# Nanobody variants against a Haloprofundus halobacterial output domain

The starting design is a 125-residue nanobody that sits with its CDR2 and CDR3 loops against a halobacterial output domain-containing protein from Haloprofundus.

Target: MSAQNYVSGASIPSDYCTLFNPCVDSVVEELVRTVSALRNSSPTEITPLYTAVDPDALETLFGESATGARPNGRVVTFDYEGFEVTVRSPGCITLSPVETA

Starting design: DVQLVESGGGLVQPGGSLRLSCAASGFTFSTPDMGWFRQAPGKEREFIGAILALTGRAYYADSEQGRFTISRDNSKNTLYLQMNSLRPEDTAVYYCAKGIFGGFVSDDPDDYDYWGQGTLVTVSS

Predicted structure:
Amino acid sequence: MSAQNYVSGASIPSDYCTLFNPCVDSVVEELVRTVSALRNSSPTEITPLYTAVDPDALETLFGESATGARPNGRVVTFDYEGFEVTVRSPGCITLSPVETA
Amino acid sequence: DVQLVESGGGLVQPGGSLRLSCAASGFTFSTPDMGWFRQAPGKEREFIGAILALTGRAYYADSEQGRFTISRDNSKNTLYLQMNSLRPEDTAVYYCAKGIFGGFVSDDPDDYDYWGQGTLVTVSS
Repeated sequence: MSAQNYVSGASIPSDYCTLFNPCVDSVVEELVRTVSALRNSSPTEITPLYTAVDPDALETLFGESATGARPNGRVVTFDYEGFEVTVRSPGCITLSPVETA
Repeated sequence: DVQLVESGGGLVQPGGSLRLSCAASGFTFSTPDMGWFRQAPGKEREFIGAILALTGRAYYADSEQGRFTISRDNSKNTLYLQMNSLRPEDTAVYYCAKGIFGGFVSDDPDDYDYWGQGTLVTVSS
């Protein structure tokens, strides 16, 4: 009986959220690590980030120098590796599946 | 020179529809992400949504889902905002904006370097 009701590690949640500290963490590194984990893949097996978004721009907008500069925060959104990726100041990444392919 | 010129605003009854246009010149229109903002009297400029150049997908502020559609016609260098089911609270000056960075849409006005003059939409019976 498969009655364990186990949520398989192969399942991708509807939304996955992770936090990073812009004072010590890189938004780019955290994003790639998170996508790799959700895909159960290594970083070399997933699409290079620069083909989807300018990683230097992300580091500029969500790096240490940008912390505390914005009263309401910033929200950016793009497509990467089958996810709709939303990054919110000061350091929240949300990944929502767009399609299963 | 980069120029963005909005048009299509006017007076419309509640429940009506309106399509705004933003004619662009002075840059390669297909390259940057483009967005729509609005400013109601006495309020700060509010993000409506934007369209990614790379994928053509539009993303909208949480408060605007379902009634507005952004599209882009690269052959006419024109960005569009289709607004349906309009309400009096949609009364505002509507602006199009050109993104500074590539590959993502942003809700922050500071991430856009060029703006149109705005077009007034008034929703009233």

Residues are numbered sequentially along each chain, not by an antibody scheme. All structures and binding outcomes here are computed, and none has been measured.

In CDR3, Val105 and Asp107 pair backbone to backbone with a target strand at Thr77 and Val75. The binder's Phe101 and Phe104 cover a neighbouring hydrophobic patch, while its Asp108, Asp110 and Asp111 meet the target's Arg70 and Arg74. CDR2 gathers Thr55, Arg57 and Tyr59 around the target's Asp79. Each candidate is made from, and compared with, the best design so far.

Candidate 1. Bearing the D111G substitution, the binder is predicted to bind the target far less strongly. Its Asp111 forms a salt bridge with target Arg74 and rests against Leu61. Glycine can do neither and makes the loop more flexible, which may be why no reliable bound arrangement emerges.

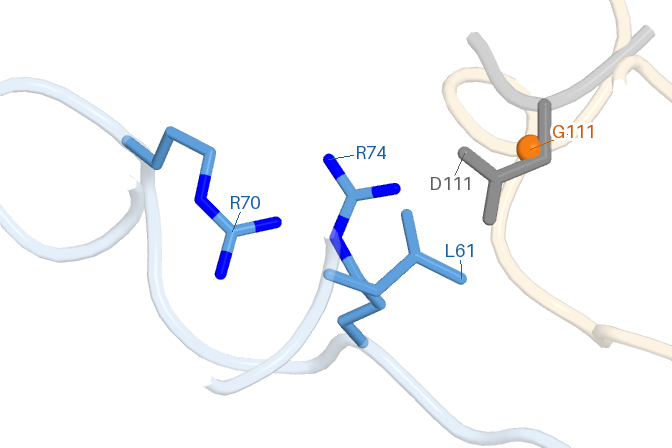
D111G beside target Leu61, Arg70 and Arg74, with the old side chain gray, the new residue orange and the target's residues blue. Only one of the repeated predictions is pictured each time, with dashes for its possible hydrogen bonds; the text counts only contacts that most of the models share.

Candidate 2. Under V105S+D111G, predicted affinity goes down sharply. The bridge to target Arg74 is again removed, and a small polar serine replaces the valine lying against target Thr77. The binder's placement is uncertain. Since D111G alone is already so costly, this says little about serine.

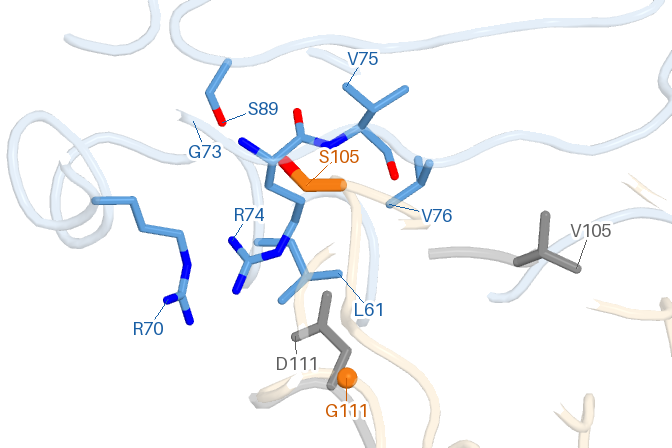
V105S+D111G laid onto the earlier design's pose, near target Leu61, Arg70, Arg74 and Val75.

Candidate 3. The D111F mutant is classified computationally as strongly affinity-reducing. Phenylalanine could in principle lie against target Leu61, but it has no charge to pair with Arg74, and no convincing complex results. With both tiny and bulky replacements faring badly, the carboxylate is probably what matters.

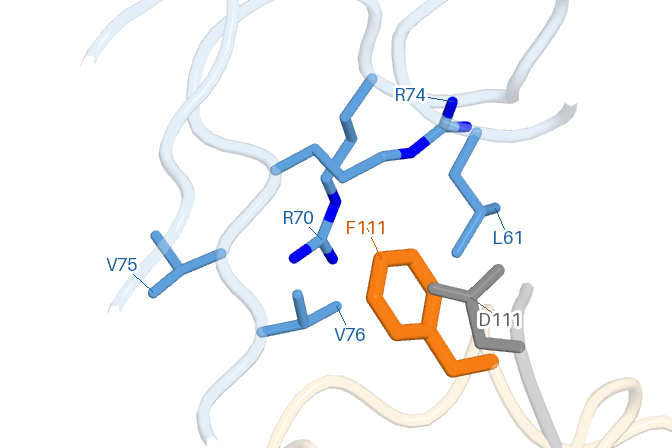
D111F with target Leu61, Arg70, Arg74, Val75 and Val76.

Candidate 4. From what the model says, F104L likely enhances binding. Leucine keeps the ring's contacts with target Val53, Val76 and Phe78 but gives up Ala57, Leu58 and Leu61, and the binder's Asp111 also leaves Leu61. Leucine suits this nonpolar patch, though the lost contacts do not explain a gain. F104L is carried forward.

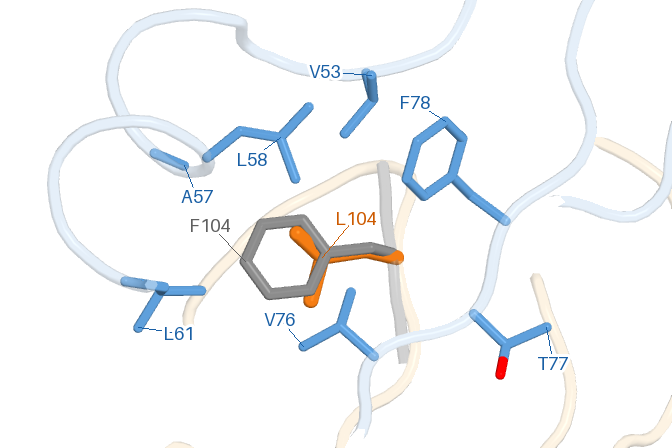
F104L among target Val53, Ala57, Leu58, Leu61, Val76 and Phe78.

Candidate 5. For T55R, the predicted call is reduced binding. The binder's Thr55 sits against target Asp79 and hydrogen-bonds to it. Arginine only grazes that residue despite the complementary charge, and binder Val105 loses its packing against target Thr77. A short hydroxyl side chain seems to fit the distance better.

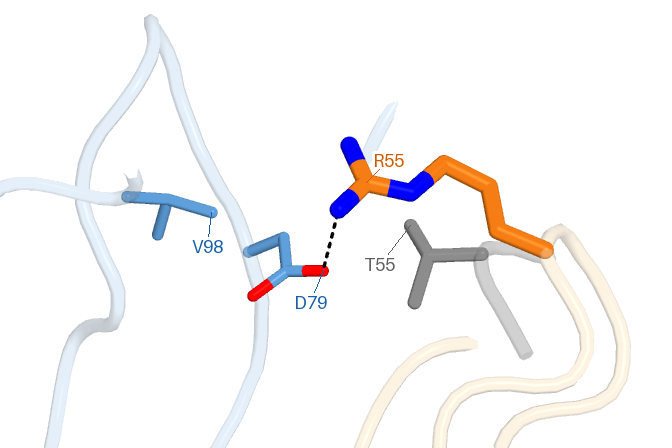
T55R with target Asp79 and Val98.

Candidate 6. If you make L52I+F101Y, modelled binding goes down steeply. Isoleucine still touches target Phe78, and tyrosine covers Ala57 and Leu61 as phenylalanine does. The only contact lost is the packing of binder Val105 against target Thr77. That hardly explains so large a drop, and neither substitution can be singled out.

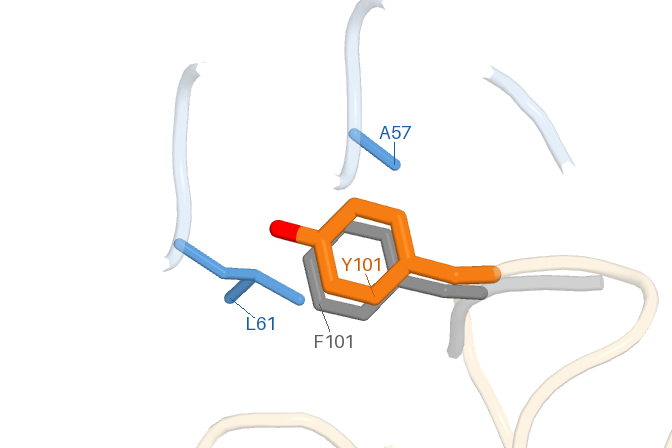
F101Y with target Ala57 and Leu61.

Candidate 7. With L52P, the binder is expected to bind much less strongly. Its Leu52 lies against target Phe78, whereas the proline variant cannot be placed with confidence. Proline restricts the backbone and lacks an amide hydrogen, so it may distort CDR2 as well as shorten the side chain.

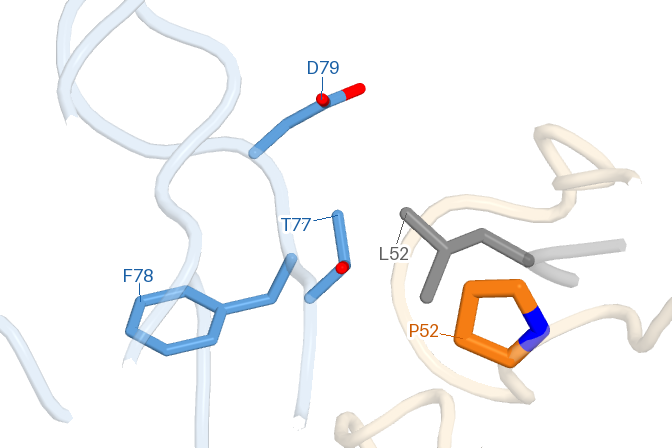
L52P beside target Thr77, Phe78 and Asp79.

Candidate 8. Under V105L, computed affinity falls a long way. The binder's Val105 meets target Thr77 through both backbone and side chain, and with leucine there is no dependable binding mode. Valine branches close to the backbone and favors an extended conformation, which plausibly supports the strand pairing.

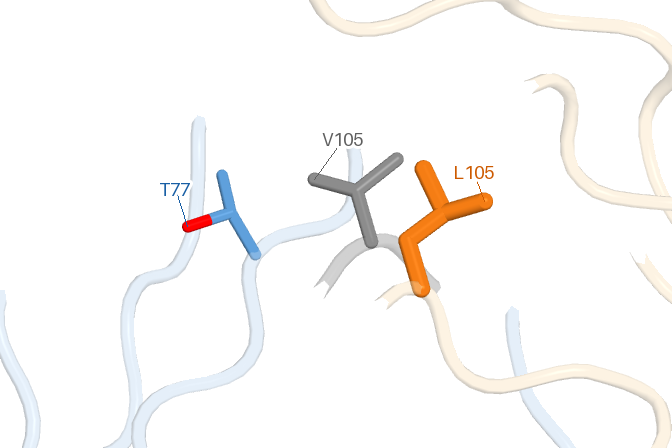
V105L beside target Thr77.

Candidate 9. The prediction classes D107N as affinity-enhancing. Asparagine retains the aspartate's hydrogen bonds and packing with target Val75, and adds a hydrogen bond to the Gly73 backbone and contact with Arg74. Unlike a carboxylate, its amide can donate hydrogen bonds, which likely suits this exposed backbone. D107N is kept.

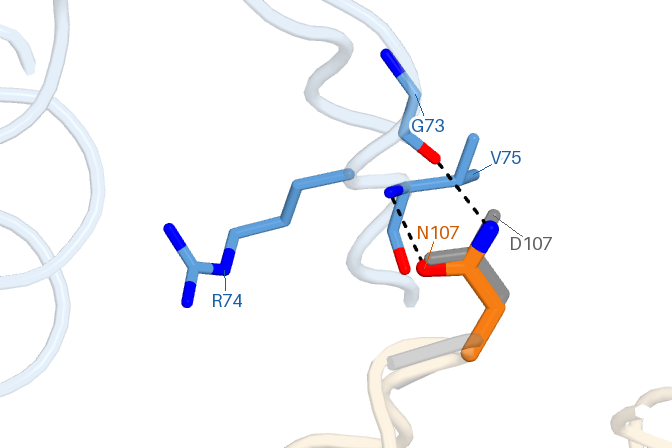
D107N with target Gly73, Arg74 and Val75.

Candidate 10. According to the model, L54R+F101Y likely enhances binding. The binder's Leu54 by now only brushes target Thr51 and Ala52, while arginine hydrogen-bonds to the Thr51 backbone and settles against Ala52. Tyrosine keeps the existing contacts with target Ala57 and Leu61. The new contacts are arginine's, but its effect is not isolated. Both substitutions are carried forward.

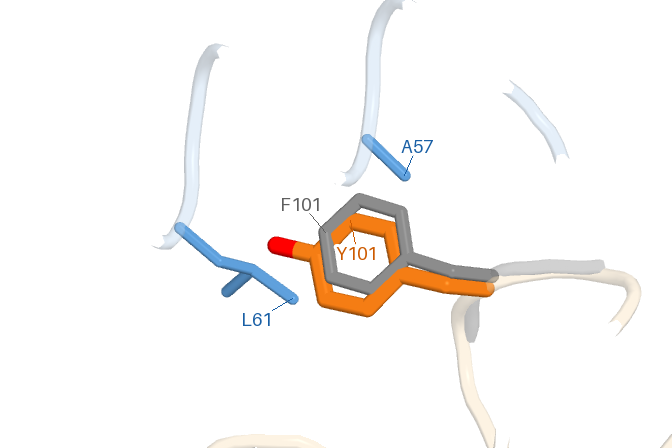
F101Y with target Ala57 and Leu61.

Candidate 11. If you make T55S+V105K, predicted binding drops heavily. The original residues engage target Asp79 and Thr77 respectively, and the variant has no trustworthy docked position. Serine preserves a hydroxyl, whereas lysine puts a long charged chain at the strand pairing. Losing valine is the likelier cause given V105L, although serine may contribute.

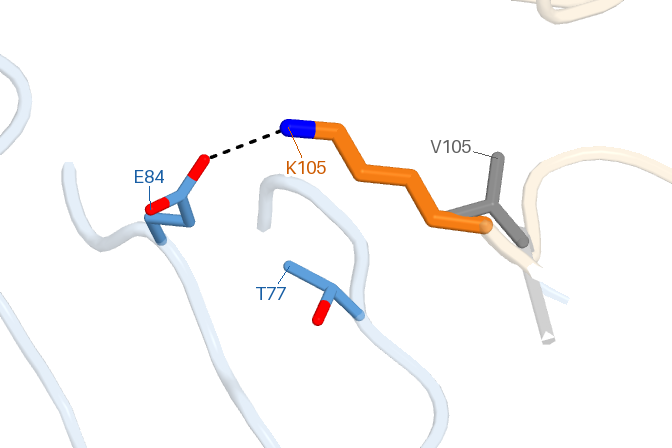
V105K with target Thr77 and Glu84.

Candidate 12. Bearing L52I+L104F, the binder is predicted to bind with about unchanged strength. Isoleucine turns a glancing contact with target Phe78 into a closer one. Phenylalanine adds target Ala57 and Leu58 to what Leu104 now covers, and binder Asp111 regains target Leu61. The extra contacts bring no net benefit, though opposing effects could cancel. Neither substitution is kept.

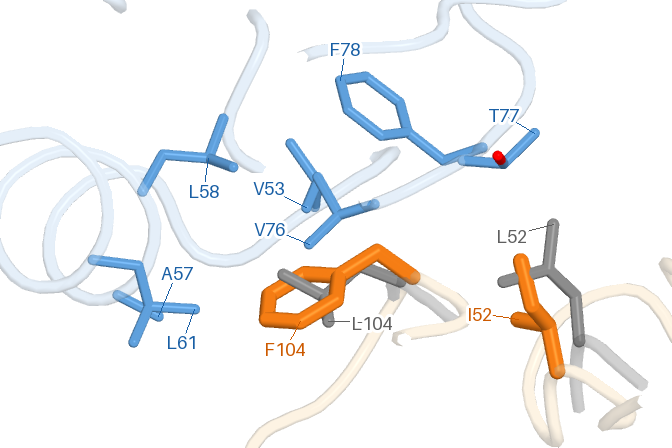
L52I+L104F among target Val53, Ala57, Leu58, Leu61, Val76 and Phe78.

Candidate 13. Under L104I, expected affinity goes down. Isoleucine still meets target Val53, Val76 and Phe78 but misses Leu61, which leucine reaches in the best design so far. The two side chains are isomers, so the fit appears to depend on where the chain branches.

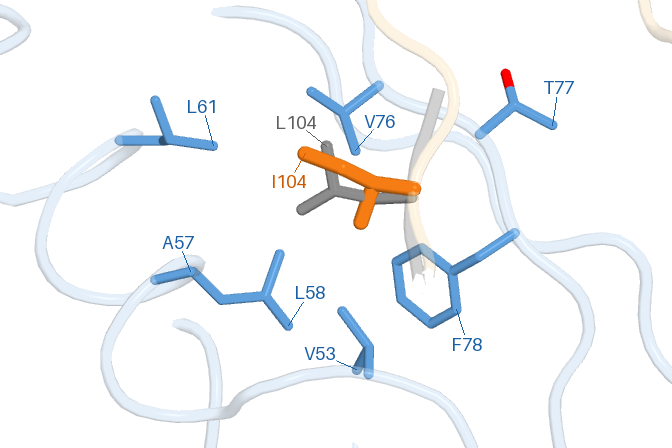
L104I among target Val53, Leu61, Val76 and Phe78.

Candidate 14. The N107T+D110L mutant is predicted to be strongly affinity-reducing. Threonine holds on to target Val75 but loses asparagine's bond to Gly73 and its contact with Arg74. Leucine lies against target Arg70 but cannot reproduce the aspartate's salt bridge. Either polar loss could matter, and their shares cannot be separated.

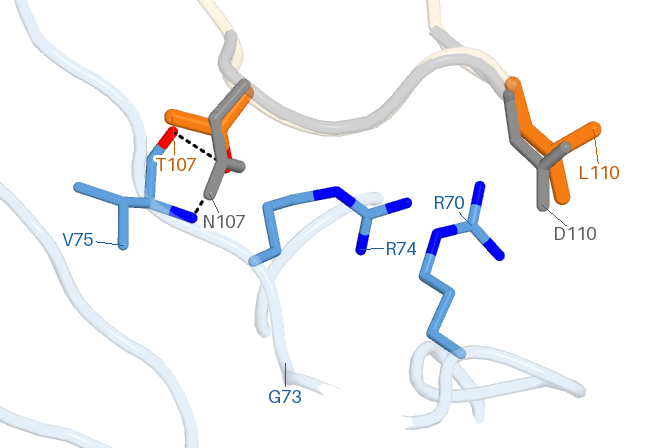
N107T+D110L with target Arg70, Gly73, Arg74 and Val75.

Candidate 15. Going by the model, S106M likely diminishes binding greatly. The binder's Ser106 only skims target Arg74, Val75 and Val76, but it lies between the two residues that pair with that strand. The methionine variant finds no convincing fit, perhaps because a longer side chain pushes the backbones apart.

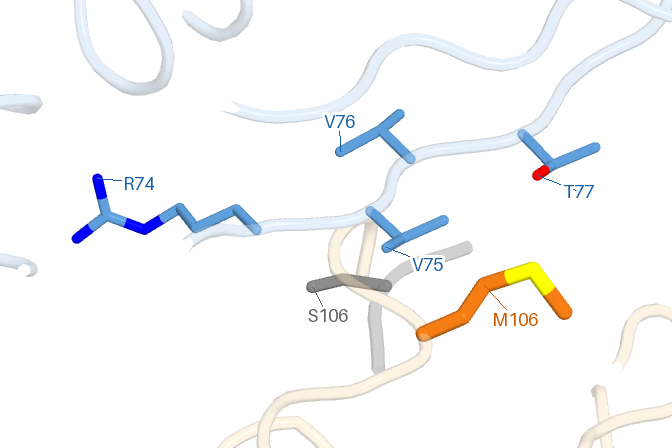
S106M beside target Arg74, Val75, Val76 and Thr77.

Candidate 16. For R57W, the predicted call is much weaker binding. The binder's Arg57 forms salt bridges with target Asp79 and Glu84. With tryptophan the complex cannot be modelled reliably, and a bulky, mostly nonpolar ring is probably a poor partner for this acidic patch.

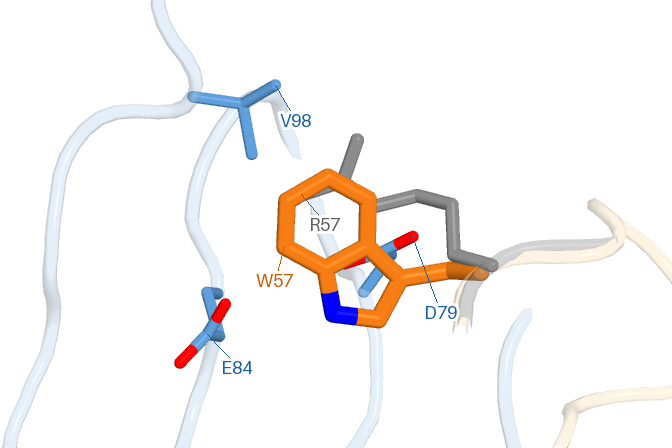
R57W laid onto the earlier design's pose, with target Asp79, Glu84 and Val98.

Candidate 17. If you make S106W, computed binding goes down sharply. Serine's light contact with the target strand gives way to an uncertain placement of the binder. Methionine and tryptophan differ in shape yet fare alike, which suggests there is little room here.

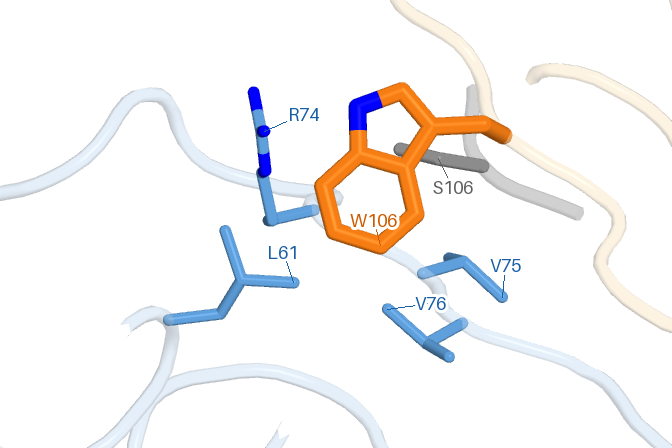
S106W with target Leu61, Arg74, Val75 and Val76.

Candidate 18. Bearing R57H+G102Y, the binder is predicted to bind more strongly. Histidine trades arginine's salt bridges for a hydrogen bond and close contact with target Asp79. Where glycine scarcely reaches target Val53 and Asp54, tyrosine lies along Thr51 through Asp54, hydrogen-bonds to the Thr51 backbone and pairs its own backbone with that of Asp54. The binder's Arg54 gives up the Thr51 backbone and bonds to that of Asp79, a residue that binder Leu52 and Tyr59 now also lie against. Filling unused space may help, but neither substitution is tested alone. Both are kept.

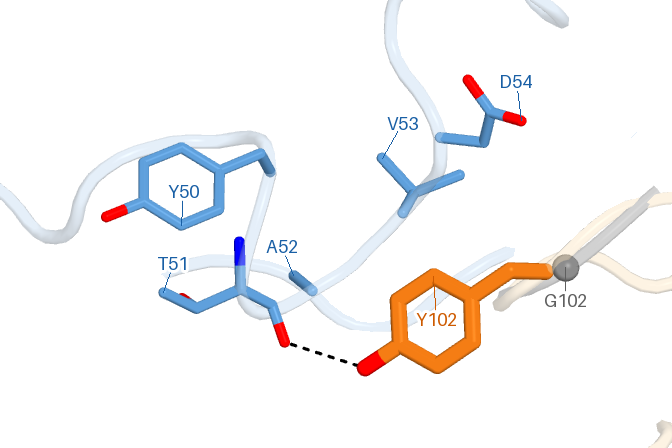
G102Y with target Tyr50, Thr51, Ala52, Val53 and Asp54.

The best design overall is candidate 18, which carries L54R+R57H+F101Y+G102Y+F104L+D107N. Its interface is modelled with confidence, and its predicted binding is far better than the starting design's.

Final design: DVQLVESGGGLVQPGGSLRLSCAASGFTFSTPDMGWFRQAPGKEREFIGAILARTGHAYYADSEQGRFTISRDNSKNTLYLQMNSLRPEDTAVYYCAKGIYYGLVSNDPDDYDYWGQGTLVTVSS

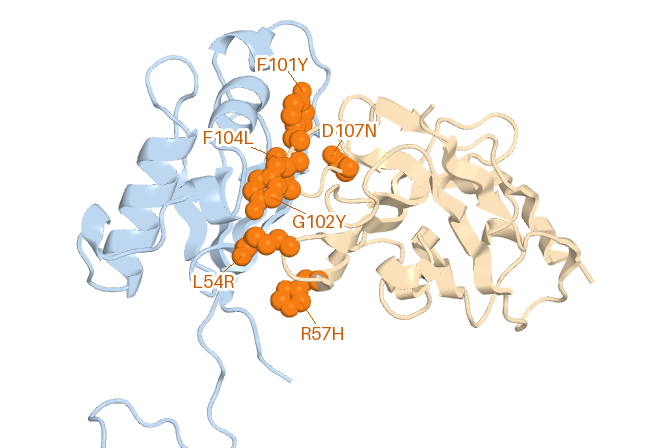
The whole final complex, with the target pale blue, the binder pale orange and the side chains that differ from the start as orange spheres.

Against this target, the predictions favor a CDR3 that pairs with the strand from Val75 to Thr77. On the binder, that means valine at 105, a small residue such as serine at 106 and asparagine at 107, followed by aspartates at 108, 110 and 111 facing target Arg70 and Arg74. The hydrophobic patch suits leucine at binder position 104, with an aromatic ring at 101. In CDR2, they favor compact hydrogen-bonding groups around target Asp79, supplied by Thr55 and His57 alongside Tyr59. The binder's Arg54 and Tyr102 reach the target backbone around Ala52, though they, like His57 and Tyr101, are supported only as members of pairs.

The predictions disfavor bulk at binder position 106, longer side chains at 105, loss of the acid at 111, proline at 52, arginine at 55, tryptophan at 57 and isoleucine at 104. Neither additional contacts nor a matching charge is enough by itself to improve predicted binding.